A leucine flanked by a glutamate and two more leucines marks the binding site on the Arabidopsis Costars family protein At4g33640. It lies in a loop that offers both hydrophobic surface and free backbone groups, beside helices bearing charged side chains.

Target sequence: MNVDEEIQKLEEEIHRLGSRQTDGSYKVTFGVLFNDDRCANIFEALVGTLRAAKKRKIVAFEGELLLQGVHDKVEITLRPTPPPPQAAAATAASS

Starting minibinder: SLRDEEKKAELLEALKFIKGVLDIVIKKGVLIPKGYIRTVNEAIVEAKEFRRESSSPEFKKFLDDSIKELEDIVKIAEKIKAAENN

The predicted pose of the binder on its target:
Amino acid sequence: MNVDEEIQKLEEEIHRLGSRQTDGSYKVTFGVLFNDDRCANIFEALVGTLRAAKKRKIVAFEGELLLQGVHDKVEITLRPTPPPPQAAAATAASS
Amino acid sequence: SLRDEEKKAELLEALKFIKGVLDIVIKKGVLIPKGYIRTVNEAIVEAKEFRRESSSPEFKKFLDDSIKELEDIVKIAEKIKAAENN
Repeated sequence: MNVDEEIQKLEEEIHRLGSRQTDGSYKVTFGVLFNDDRCANIFEALVGTLRAAKKRKIVAFEGELLLQGVHDKVEITLRPTPPPPQAAAATAASS
Repeated sequence: SLRDEEKKAELLEALKFIKGVLDIVIKKGVLIPKGYIRTVNEAIVEAKEFRRESSSPEFKKFLDDSIKELEDIVKIAEKIKAAENN
């Protein structure tokens, strides 16, 4: 699975396990992701996928290192999904 | 860089935790905790990424030493786990 596919799967799992915020973002703790059996089978290195997503500004979390047992309470925030370009452009054009 | 110092501090804390757990396993003869080997392997991934990101020869030396130590810990934990399954 390439990095783009891993990040797509990460977004799906954060939607499943996390809590939707009023701004459309999702929040989940690192420990919840790490200890989830489905995530454990999907990601060979969850922290690697999280760091790649952070570099692309798809997720945000504090600190430089995530370690299960120490950083379980660190919150991962998934940015809101931007509307599809066609839908966003159609909405803006209609007004 | 300041980022390298923060990374070093966090990795040292991670190493302390990882060694502490292994010490308890060995001294008390308990089973390797579920997810322990995965936790250590993911720390190795992070240390290798820190190494790739750094331009500091001193920090790269620290990271190389840390990675070797973590890899040795994985080998020890794998041997303990194999003995549990026999």

The 86-residue binder met that leucine, target L65, and its surroundings mainly through two helices. All structures and binding changes described here were computed from models of the interface, and none was measured.

The first mutant carried E49L, replacing a helix 2 glutamate that formed a salt bridge with target R51. Predicted affinity was far lower, and the starting design remained the current lead. No reliable complex emerged, possibly because leucine left the arginine without one of its charge partners.

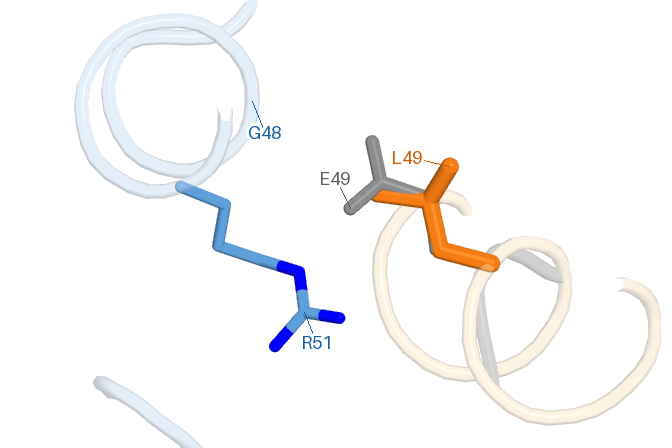
E49L overlaid on the earlier pose near target G48 and R51, with the old side chain gray, the new one orange and target residues blue. Each close-up shows one of several predicted models, with close polar atoms joined by dashes; the text goes by what most predictions agree on, which may be fewer bonds.

In helix 1, F17H exchanged a phenylalanine that rested against target L67, G69 and V70. The calculation favored this mutant, which became the current lead. Histidine touched the same residues, so contacts alone did not explain the gain; a more polar ring may have suited this stretch of loop.

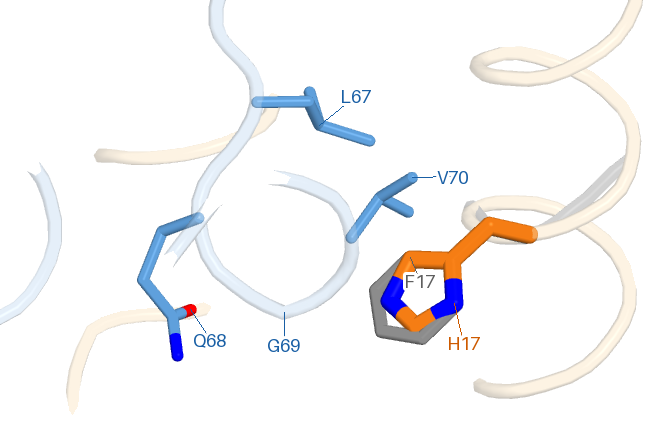
F17H beside target L67, Q68, G69 and V70.

H17L/E42K altered that histidine together with a helix 2 glutamate that lay against target A45, L46 and V47 and hydrogen-bonded to the backbone of the latter two. Computed binding went down sharply. The binder could not be placed with confidence. Lysine cannot accept backbone hydrogen bonds as a carboxylate does, a plausible cause, although neither mutation was tested alone.

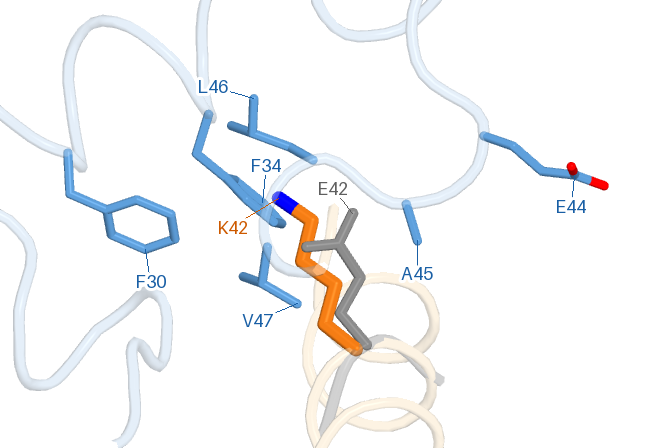
E42K overlaid on the earlier pose near target A45, L46 and V47.

R38E reversed the charge of a helix 2 arginine that contacted target F34 and A40 and donated a hydrogen bond to the F34 backbone. The predicted effect was strongly negative. No convincing binding mode remained, perhaps because glutamate has no donor to offer a backbone carbonyl.

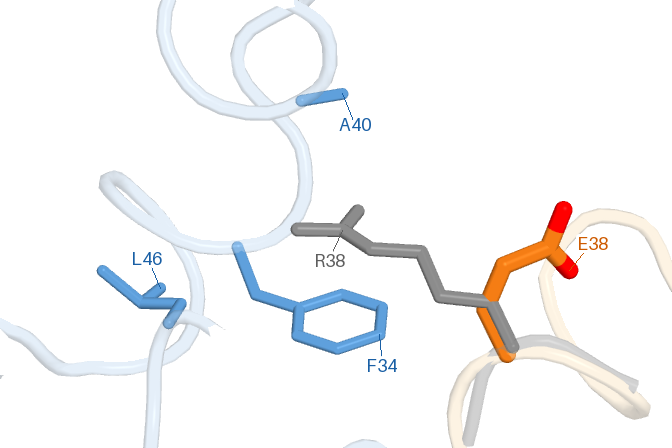
R38E overlaid on the earlier pose near target F34, A40 and L46.

One position along, T39A replaced a threonine that touched target L67 and hydrogen-bonded to target Q68. The mutant scored above the current lead and took its place. Alanine gave up both contacts and met target F34 instead, while binder A14 lost touch with target L67. A smaller side chain may have let helix 2 seat more comfortably, and alanine also favors helical structure.

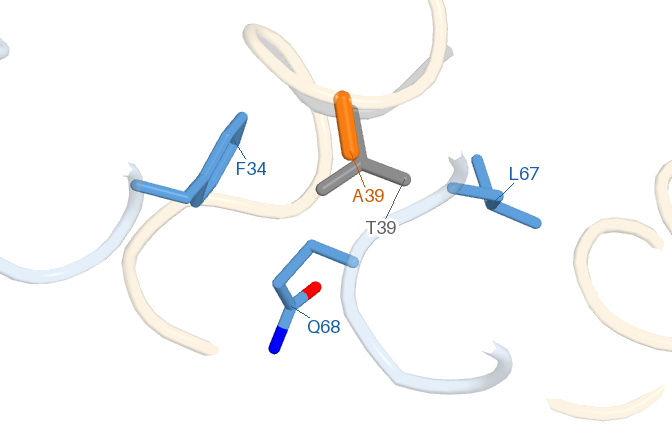
T39A among target F34, L67 and Q68.

E53D shortened a helix 2 glutamate that paired with both R51 and K55 of the target. It was heavily disfavored by the calculation. Aspartate kept only the bridge to K55, suggesting that the extra methylene was needed to reach both charges.

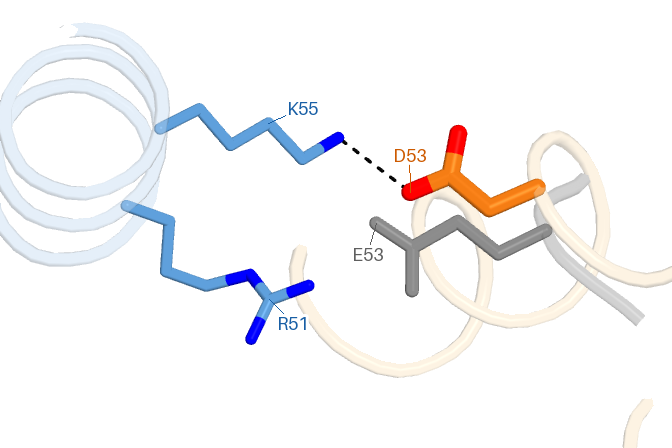
E53D with target R51 and K55.

The helix 1 mutation L11Y changed a leucine that leaned on target L65. Predicted affinity fell steeply. Tyrosine still touched L65, but binder A14, H17 and V45 lost their respective contacts with target L65, L67 and A45, as though the larger ring had wedged the surfaces apart.

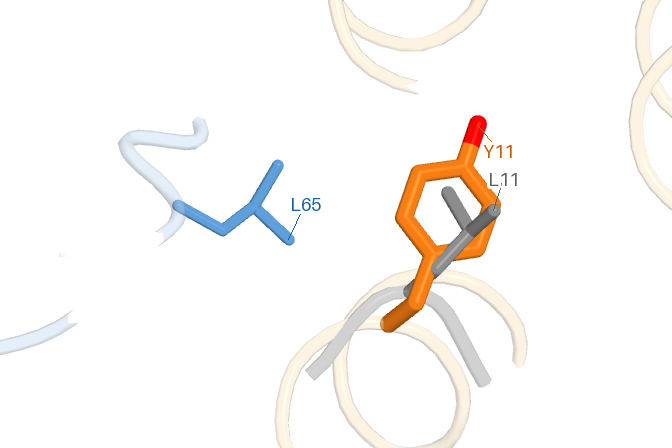
L11Y next to target L65.

A turn farther on, A14R replaced an alanine that also contacted target L65. This mutant scored far below the current lead. Its placement was uncertain, and there was probably little room for a long, charged side chain against the leucine-rich loop.

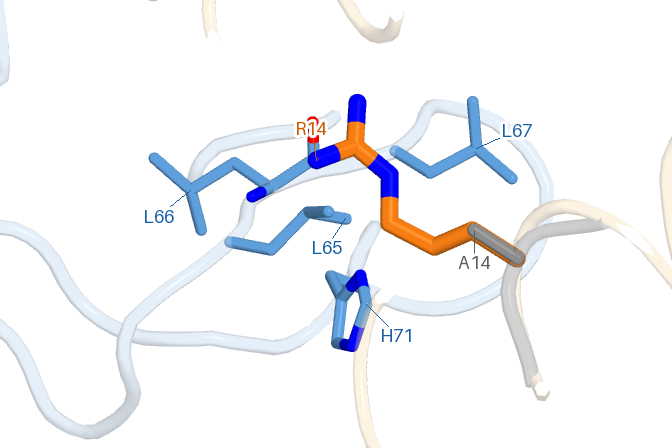
A14R overlaid on the earlier pose near target L65, L66, L67 and H71.

F50W enlarged a helix 2 ring nestled against target R51, E64 and L65. Computed binding dropped markedly. Tryptophan no longer touched R51, binder L11 and A14 parted from target L65, and binder V45 from target A45. Binder K34 gained a backbone hydrogen bond with target Q68, and binder E46 a salt bridge with target R51, but these apparently could not repay the lost packing.

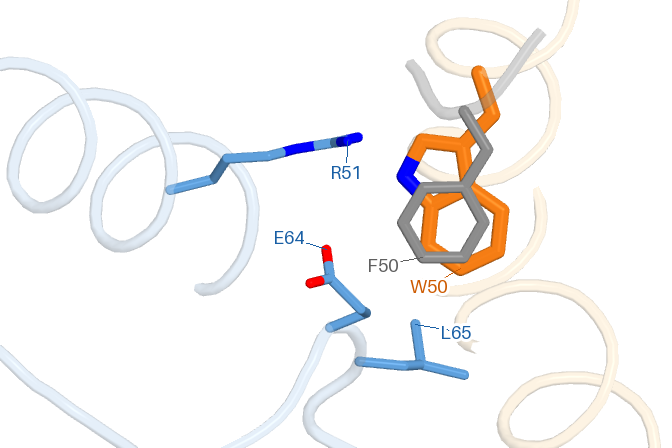
F50W beside target R51, E64 and L65.

R38Y put an aromatic ring in place of the arginine lying on target F34 and A40. The calculation strongly disfavored it. No dependable complex was found; the rigid phenol presumably could not reproduce the arginine's reach to the target backbone.

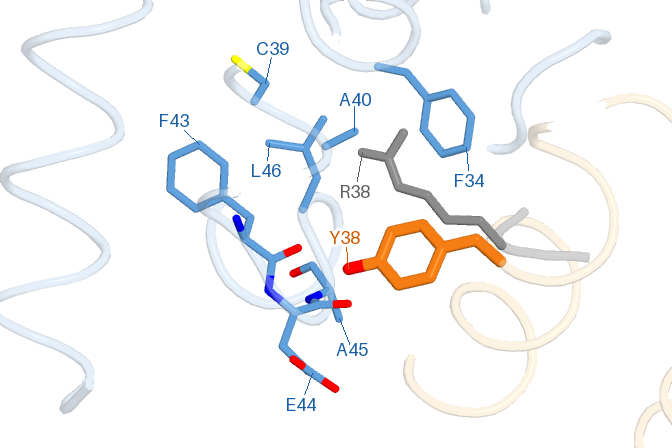
R38Y overlaid on the earlier pose near target F34, A40 and L46.

With A39R, the alanine touching target F34 became an arginine. The predicted effect was large and negative. The binder's position was poorly defined, consistent with a tight space that suited alanine better than threonine and could not accommodate arginine.

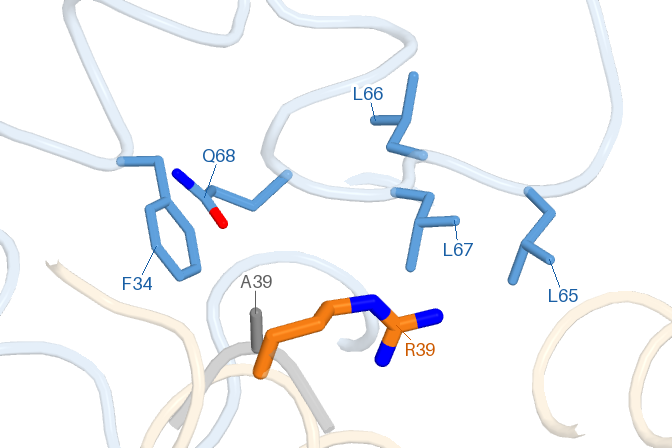
A39R with target F34 and the loop from L65 to Q68.

E6R/E49D changed two glutamates, one in helix 1 near the like charge of target E64, the other resting on target R51 and salt-bridged to it. Predicted affinity was higher, and both mutations passed into the current lead. Binder R6 now paired with target E64, binder R3 added packing against the same residue, and D49 preserved the bridge to target R51. Turning repulsion into attraction was a likely benefit, but the two contributions could not be separated.

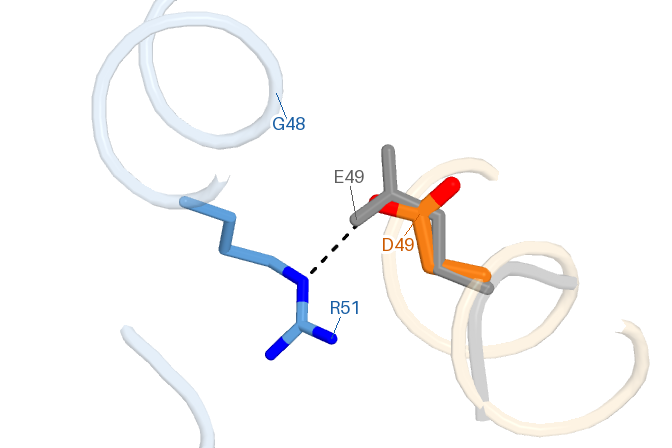
E49D near target G48 and R51.

H17Y substituted tyrosine for the histidine on target L67, G69 and V70. Computed binding was essentially unchanged, and histidine was retained. Tyrosine made the same contacts, in keeping with the idea that either ring with a polar group could serve here.

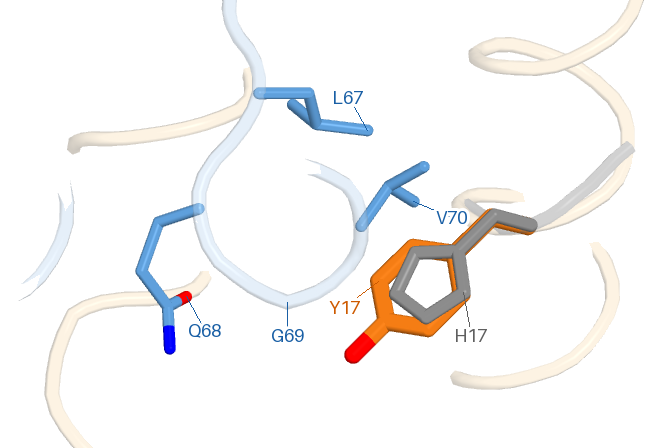
H17Y beside target L67, Q68, G69 and V70.

K7R exchanged a helix 1 lysine that lay along target E64. The mutant scored about level with the current lead and was not carried forward. Arginine formed a salt bridge with E64, and binder D49 settled against target R51. However, binder R3 lost its hold on E64, and R7 approached the positive charge of R51, so gains and losses may have cancelled.

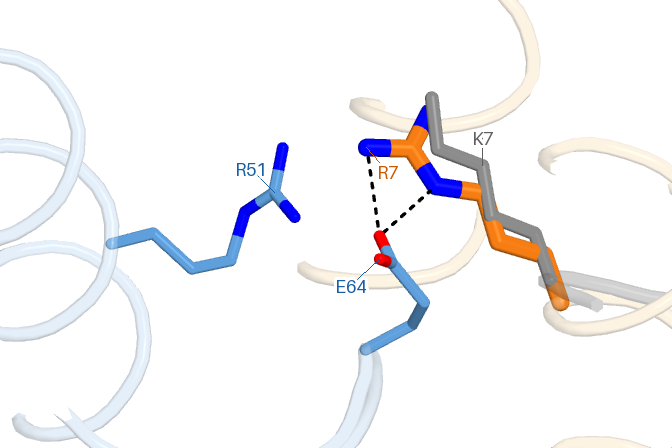
K7R with target R51 and E64.

R38V placed a short, branched residue where arginine contacted target F34 and A40. Predicted affinity was much lower. Like glutamate and tyrosine, valine yielded no trustworthy arrangement, which suggested that the position depended on arginine's combination of length and hydrogen-bond donors.

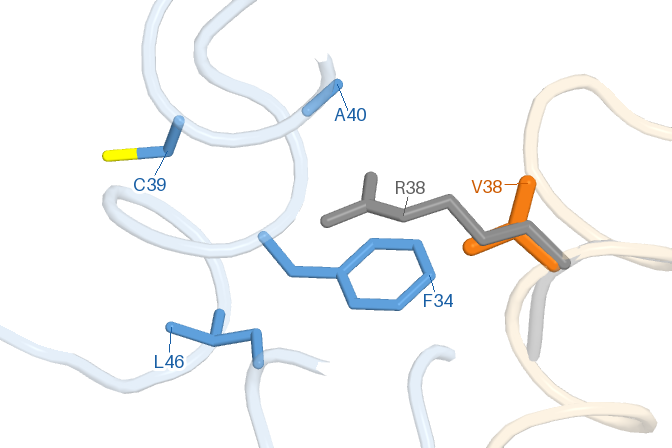
R38V overlaid on the earlier pose near target F34, C39, A40 and L46.

R6L/E42L introduced leucines for the arginine paired with target E64 and for the glutamate that touched target F34 and A45 and gripped the backbone of target L46 and V47. Computed binding went far down. The model settled on no clear complex. Leucine could supply neither the salt bridge nor the hydrogen bonds, and either loss may have contributed.

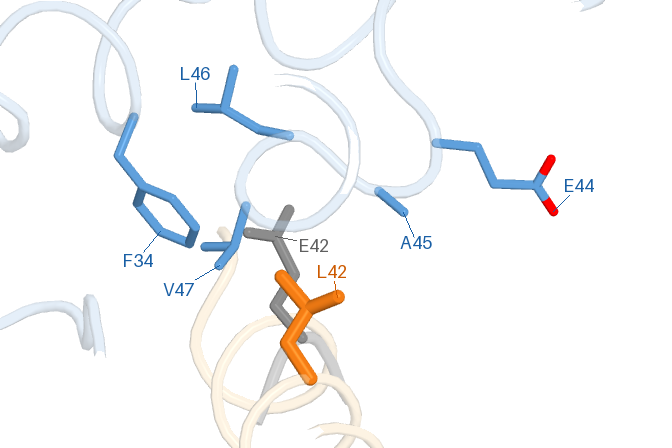
E42L among target F34, A45, L46 and V47.

A43I enlarged a helix 2 alanine that only grazed target L67. The mutant scored far below the current lead. Isoleucine found no consistent partner on the target, and the binder shifted, separating its R3, H17 and K34 from packing on target E64, contact with G69 and pairing with D37, respectively. The added bulk probably acted indirectly, by changing how the helices sat.

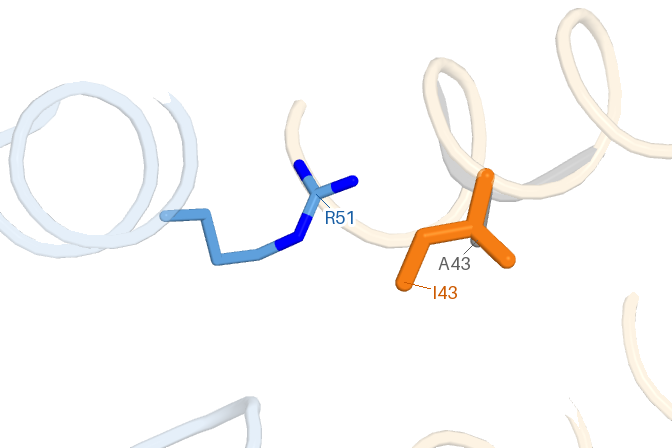
A43I near target R51, with the old binder overlaid on the new pose.

The best design overall carried E6R/F17H/T39A/E49D. It scored far above the starting design, and its interface was predicted with confidence.

Final sequence: SLRDERKKAELLEALKHIKGVLDIVIKKGVLIPKGYIRAVNEAIVEAKDFRRESSSPEFKKFLDDSIKELEDIVKIAEKIKAAENN

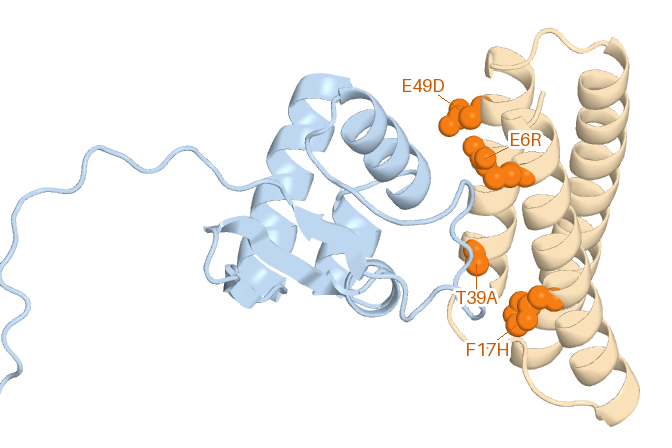
The whole final complex, with the target pale blue, the binder pale orange and side chains that differ from the start as orange spheres.

The predictions favored a binder that fitted closely around target L65 and L67, using L11, A14, I18 and F50, with histidine or tyrosine at position 17 and alanines at 39 and 43. Polar side chains fastened this surface to the target backbone: R38 to target F34, E42 to target L46 and V47, and the unvaried E10 and E46 to the loop from E64 to L66. Complementary charges completed the interface, with binder R3 and R6 facing target E64, binder K34 facing target D37, either acid at 49 meeting target R51, and a full-length glutamate at 53 spanning target R51 and K55.

The calculations argued against extra bulk at binder positions 11, 14, 39, 43 and 50, replacing R38, removing the charge at 49 and shortening E53. Losing E42 also appeared costly, though it was only ever changed alongside another residue.